# A helical minibinder against a cyanobacterial DUF2949 protein

A tryptophan stands out on the mostly helical binding site of the target, a DUF2949 domain-containing protein from Cyanobacteriota. It shares that surface with a phenylalanine, several aliphatic side chains and an acidic patch. The 69-residue starting binder meets the site with two helices and a C-terminal loop. All structures and binding effects here are computed, and none is measured in a laboratory.

Target sequence: MDTSPPQEDLISFLRYELAVPVDSINLGLRQSRHAPNLLPIVLWQYGLVSTQQLDQIFKWQEQQSQVRDSAPSWLRLG

Starting binder: NMIKKIKIAIYIAQLFGLTKILKAVMRERRRVKAAGKLSKKKEAEFEAKYQEIFNAMSKTFDKIPEVEN

In silico complex, binder last:
Amino acid sequence: MDTSPPQEDLISFLRYELAVPVDSINLGLRQSRHAPNLLPIVLWQYGLVSTQQLDQIFKWQEQQSQVRDSAPSWLRLG
Amino acid sequence: NMIKKIKIAIYIAQLFGLTKILKAVMRERRRVKAAGKLSKKKEAEFEAKYQEIFNAMSKTFDKIPEVEN
Repeated sequence: MDTSPPQEDLISFLRYELAVPVDSINLGLRQSRHAPNLLPIVLWQYGLVSTQQLDQIFKWQEQQSQVRDSAPSWLRLG
Repeated sequence: NMIKKIKIAIYIAQLFGLTKILKAVMRERRRVKAAGKLSKKKEAEFEAKYQEIFNAMSKTFDKIPEVEN
């Protein structure tokens, strides 16, 4: 069973949740191809996302990791 | 050349380290805010930490050449 690559999930978040323009995302992708994990920092460096948006990106990434590593969902339902 | 590639790898590693620190500071701010303890003084302390980290990131970025189209 395969999921979307994490990069594509990040690009969807940027485009649809944060409304970052596609041209801005493409610039960030070109400038971060040496280190794809740095895409949010590269976007921030070029002024394409704000500090608040950067915090939202990191929060979203942590939630993705927490869902996979956190307690089973049956614990939350009681 | 080899020396340039090694320098770029070092700068990228530095950016990863700074990013981990930034994430930790942002996570702590979120915790303090959720606890209802994000005072004006505390907010200023976080802003000072952000500026220190952002300044270091910007200096490191300036050492990495832009990728050509």

Every mutation is made in the binder and judged against the running best, which is initially the starting design.

## Helix 1 beside target His34 to Leu38

Trial 1 makes Ile12Val, shortening a side chain that rests against target His34 and Ala35. Engineered into the running best, the mutation is predicted to preserve binding. Valine keeps Ala35 but no longer reaches His34, which suggests that the histidine contact is worth little. Ile12 stays.

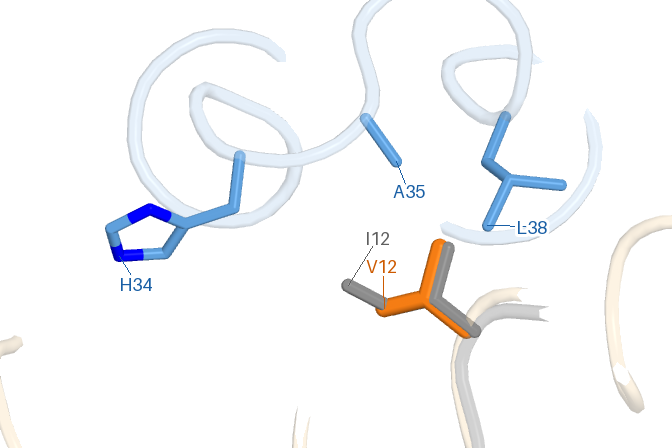
Ile12Val near target His34, Ala35 and Leu38, with the old side chain gray, the new one orange and target residues blue. Only one of the repeated predictions is pictured each time, with dashes for its possible hydrogen bonds; a bond that most other predictions lack is treated as absent in the text.

Trial 2 makes Leu15Ala, where the leucine leans on target Leu38. The model suggests that this leaves affinity higher than before, and the variant becomes the running best. Alanine still touches Leu38. Elsewhere, binder Leu22 gains target Trp44, binder Phe54 exchanges target Thr51 for packing and a backbone hydrogen bond with target Gln45, and binder Ser58 loses a hydrogen bond to that glutamine. Removing bulk may let both helices settle more comfortably.

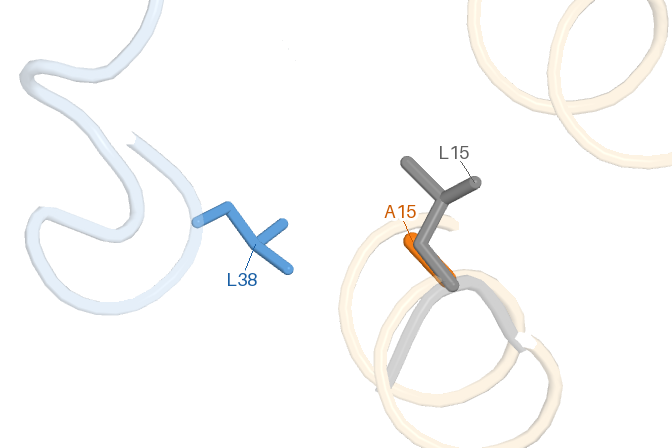
Leu15Ala beside target Leu38.

Trial 3 repeats Ile12Val with Ala15 in place, the isoleucine still meeting target His34 and Ala35. Binding is expected to stay level with the running best. Again the His34 contact goes, apparently at little cost, and the mutation is not adopted.

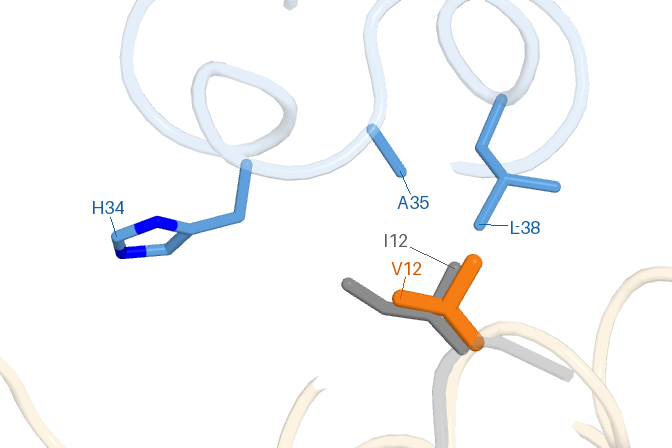
Ile12Val with target His34, Ala35 and Leu38.

## Helix 2 at target Trp44 and Gln45

Trial 4 makes Phe54Tyr. The phenylalanine lies against target Trp44 and Gln45 and has a backbone hydrogen bond to the latter. In the running best, this mutation leaves predicted binding about the same. Tyrosine retains those contacts and adds a hydrogen bond to the Gln45 backbone, which may only repay the cost of taking a polar group out of water. Phe54 stays.

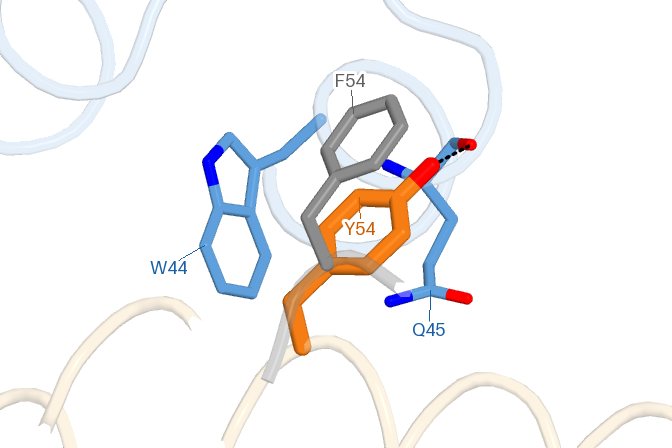
Phe54Tyr beside target Trp44 and Gln45.

Trial 5, Phe54Trp, enlarges the same ring against target Trp44 and Gln45. The model leaves affinity where it was. Tryptophan preserves the existing contacts, and binder Val67 picks up target His34. All three aromatic residues seem to do the same job here, and phenylalanine is retained.

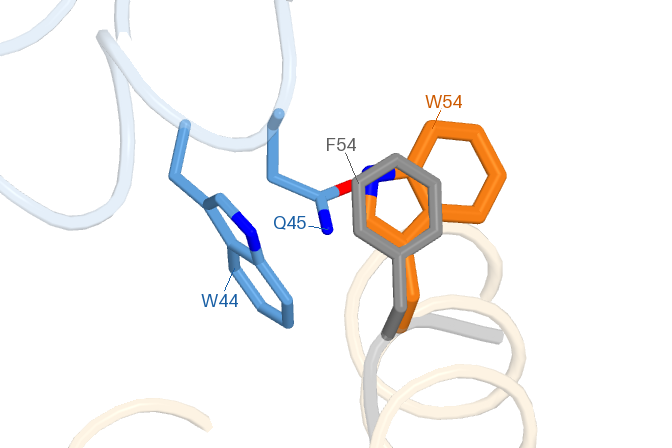
Phe54Trp beside target Trp44 and Gln45.

## Helix 1 along target Phe58 and the acidic patch

Trial 6 makes Arg27Pro, replacing an arginine that forms a salt bridge with target Glu62. With this variant, binding is expected to fall far below the running best. Proline makes no lasting target contact, and binder Arg30 also loses its bridge to Glu62, although binder Met26 gains target Thr51. Lost charge pairing and proline's tendency to disrupt helices are both plausible causes, which this trial cannot separate. Arg27 stays.

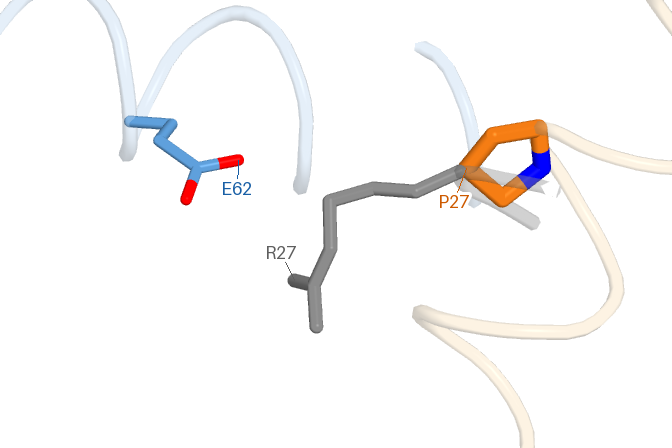
Arg27Pro near target Glu62.

Trial 7 makes Met26Tyr, where methionine nestles among target Leu54, Asp55 and Phe58. The mutation is predicted to loosen binding greatly and is dropped. Tyrosine hydrogen-bonds to the backbone of target Thr51 but gives up Leu54. Binder Leu22 loses target Trp44, binder Tyr50 loses target Thr51, and binder Phe54 trades its backbone hydrogen bond to target Gln45 for contact with target Thr51 and Leu54. A rigid ring probably fits poorly where a flexible chain can adapt.

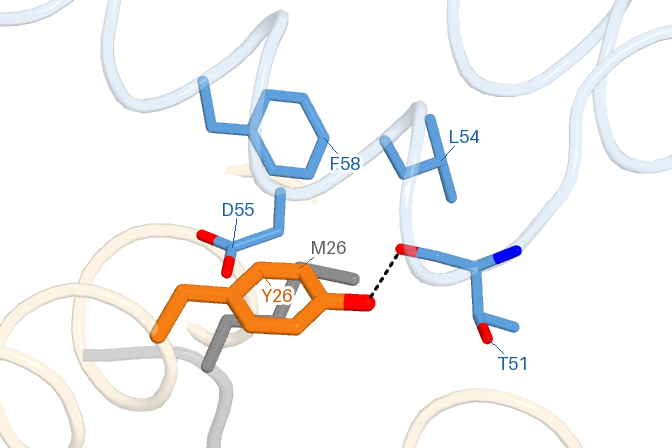
Met26Tyr among target Thr51, Leu54, Asp55 and Phe58.

Trial 8 makes Thr19Phe, replacing a small residue that touches target Ile41 and Phe58. The model suggests that affinity ends up far lower than before. Phenylalanine keeps both partners and adds target Leu38, while binder Arg30 gains packing against target Asp55. These contacts do not explain the decline, though crowding by the ring is a possibility. Thr19 stays.

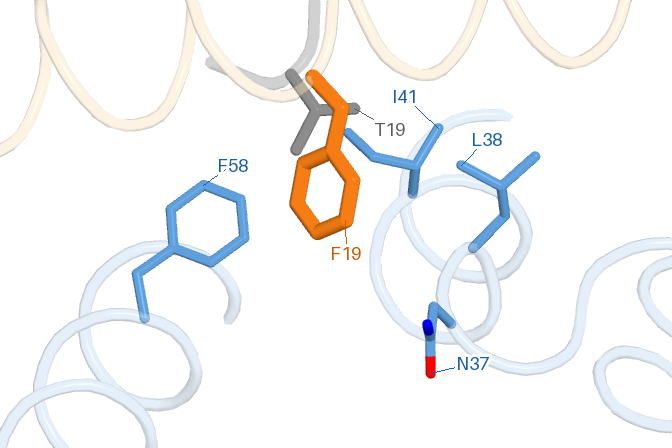
Thr19Phe with target Asn37, Leu38, Ile41 and Phe58.

Trial 9 makes Leu22Phe, at a leucine that contacts target Trp44 and Phe58. Binding is expected to decrease sharply relative to the running best. The ring additionally reaches target Ile41 and Leu54, but the binder shifts. Binder Tyr11 now meets target His34 and Ala35, and binder Thr19 hydrogen-bonds to target Asn37. Meanwhile binder Phe16 loses target Leu38, and binder Phe54 loses target Trp44 and its backbone hydrogen bond to target Gln45. The extra volume likely levers the helices out of a better arrangement, and Leu22 is kept.

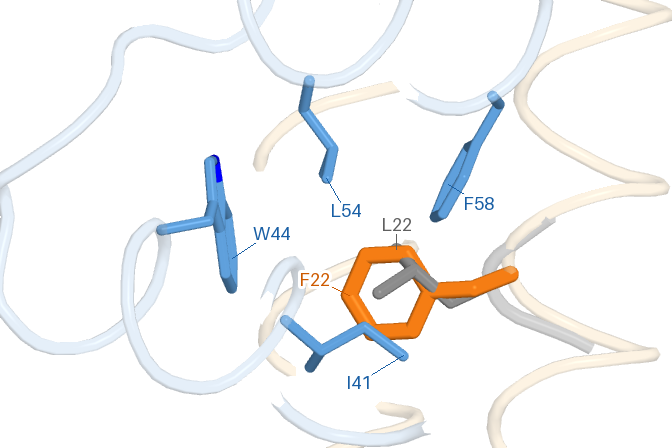
Leu22Phe with target Ile41, Trp44, Leu54 and Phe58, the old binder laid onto the new pose.

## Both helices around target Asn37 to Gln45

Trial 10 makes Phe61Gly in helix 2, removing a ring that covers target Ile41, Val42 and Gln45. Built into the running best, the mutation loosens predicted binding. Glycine holds no stable contact with the target. Binder Phe54 and Ser58 lose backbone hydrogen bonds to target Gln45, while binder Met57 gains one and binder Ile53 settles against target Trp44. Lost hydrophobic burial is the likely cost, perhaps compounded by glycine's flexibility in a helix. Phe61 stays.

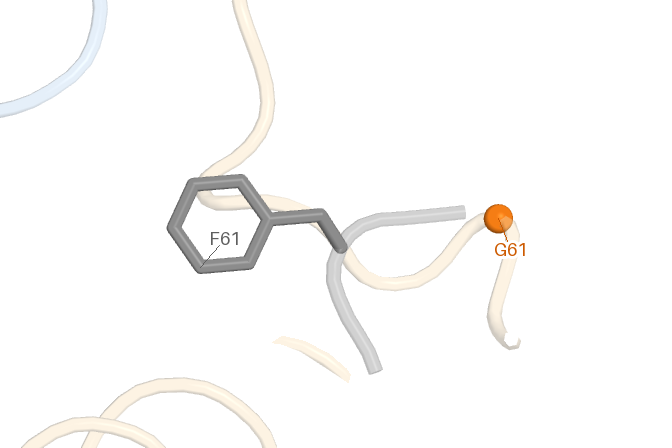
Phe61Gly with the old binder laid onto the new pose and no target residue close enough to draw.

Trial 11 makes Phe16Gln in helix 1, where the ring presses on target Ala35, Asn37 and Leu38. Modelled affinity is higher than before, so Gln16 joins Ala15 in the running best. Glutamine only grazes Asn37 and Leu38, and no new contact accounts for the gain. As at position 15, this part of the target may prefer less hydrophobic bulk against it.

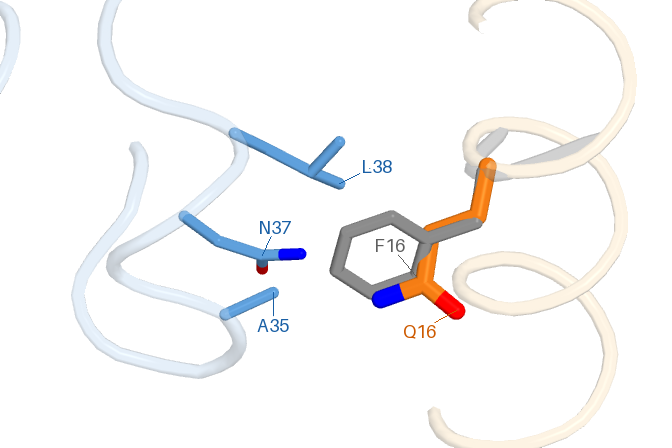
Phe16Gln near target Ala35, Asn37 and Leu38.

Trial 12 makes Ile53Met, at a helix 2 residue that just brushes target Trp44. Once this variant is considered, binding is expected to stay level. Methionine touches the tryptophan just as lightly, suggesting a peripheral position. Ile53 stays.

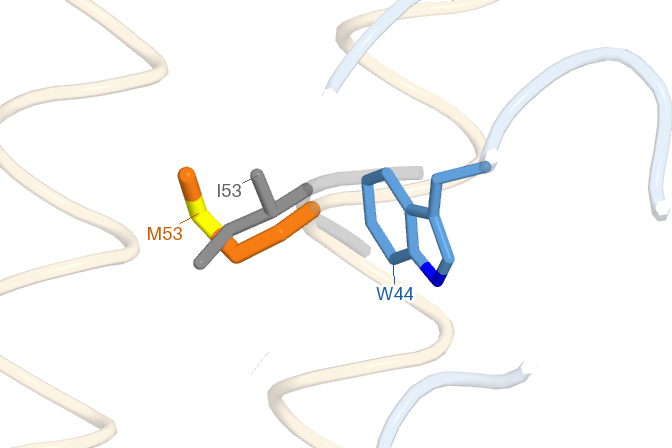
Ile53Met near target Trp44.

## The target loop at His34 and Ala35

Trial 13 returns to Ile12Val, now alongside Ala15 and Gln16, with the isoleucine still against target His34 and Ala35. The mutation is predicted to preserve binding and is not carried forward. Valine again keeps only Ala35, so this position's contact with His34 appears dispensable in all three backgrounds.

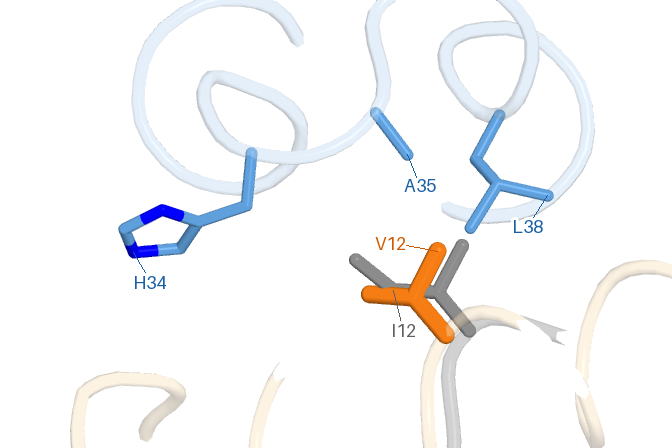
Ile12Val beside target His34, Ala35 and Leu38.

## Helix 2 from binder Tyr50 to Met57

Trial 14, Glu52Lys, reverses the charge of a residue with no persistent target contact. The model suggests that affinity remains where it was. Lysine finds no partner either, which probably explains the indifference. Glu52 stays.

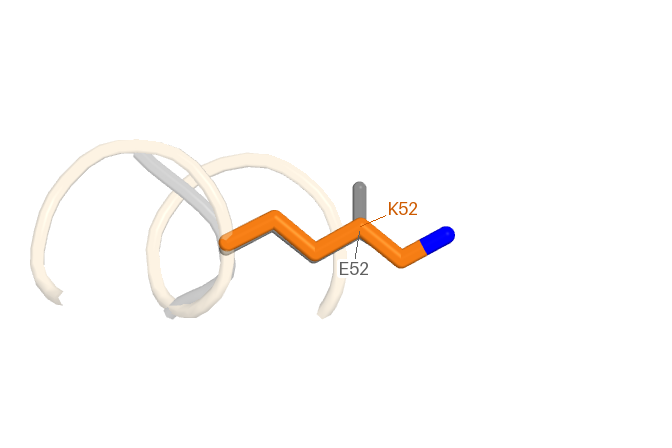
Glu52Lys, with no target residue close enough to draw.

Trial 15 makes Met57His, where methionine lies across target Ile41 and Gln45. Binding is expected to decrease relative to the running best. Histidine touches the same residues, so the contacts alone give no reason. Its rigid, polar ring may suit the hydrophobic Ile41 less well than a pliable methionine does. Met57 is kept.

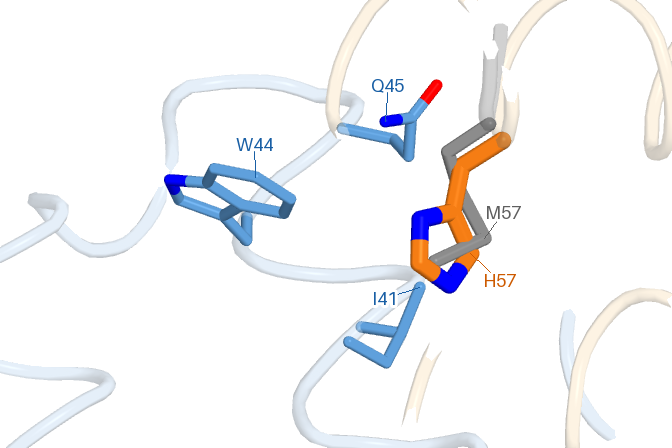
Met57His with target Ile41, Trp44 and Gln45.

Trial 16 makes Tyr50His, at a ring that rests on target Thr51. Engineered into the running best, the mutation preserves computed binding. Histidine maintains the Thr51 contact, so a smaller ring seems sufficient, and the running best is unchanged.

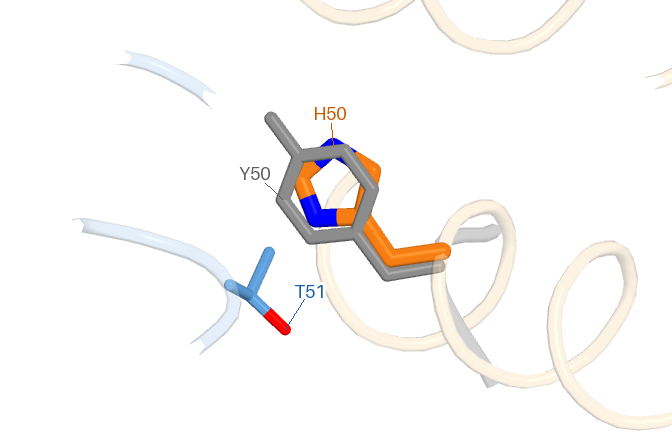
Tyr50His beside target Thr51.

## The whole interface

The overall best design carries Leu15Ala and Phe16Gln. It is predicted to bind far better than the start, and its interface is modelled with confidence.

Final binder: NMIKKIKIAIYIAQAQGLTKILKAVMRERRRVKAAGKLSKKKEAEFEAKYQEIFNAMSKTFDKIPEVEN

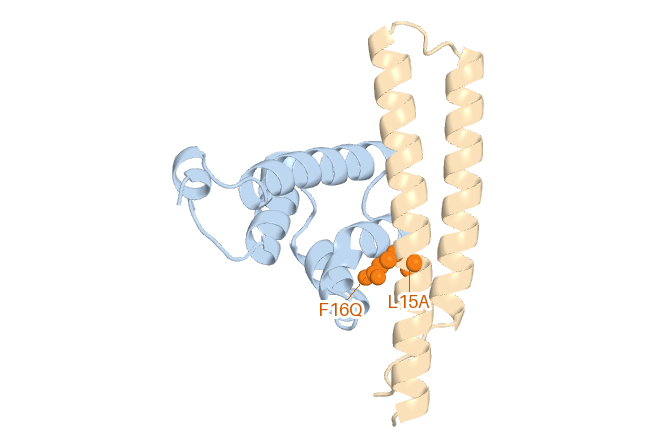
The final complex, with the target pale blue, the binder pale orange and the Leu15Ala and Phe16Gln side chains as orange spheres.

On binder helix 1, the predictions favor modest or flexible side chains against target Phe58: Thr19, Leu22 and Met26, with the untested Lys23 alongside. The aromatic replacements tried at 19, 22 and 26 all fare far worse, even when they add contacts. Near target Leu38, the preference is for a small residue at 15 and a polar glutamine over phenylalanine at 16. Binder Arg30, also untested, pairs with target Asp55 and Glu62. Proline is best avoided at 27, although binder Arg27 is not among the final design's steady contacts.

On helix 2, the predictions favor hydrophobic cover for target Ile41, Val42, Trp44 and Gln45, supplied by an aromatic ring at 54, methionine at 57 and phenylalanine at 61. Binder positions 12, 50, 52 and 53 tolerate the substitutions tried, whereas histidine at 57 and glycine at 61 are expected to weaken binding.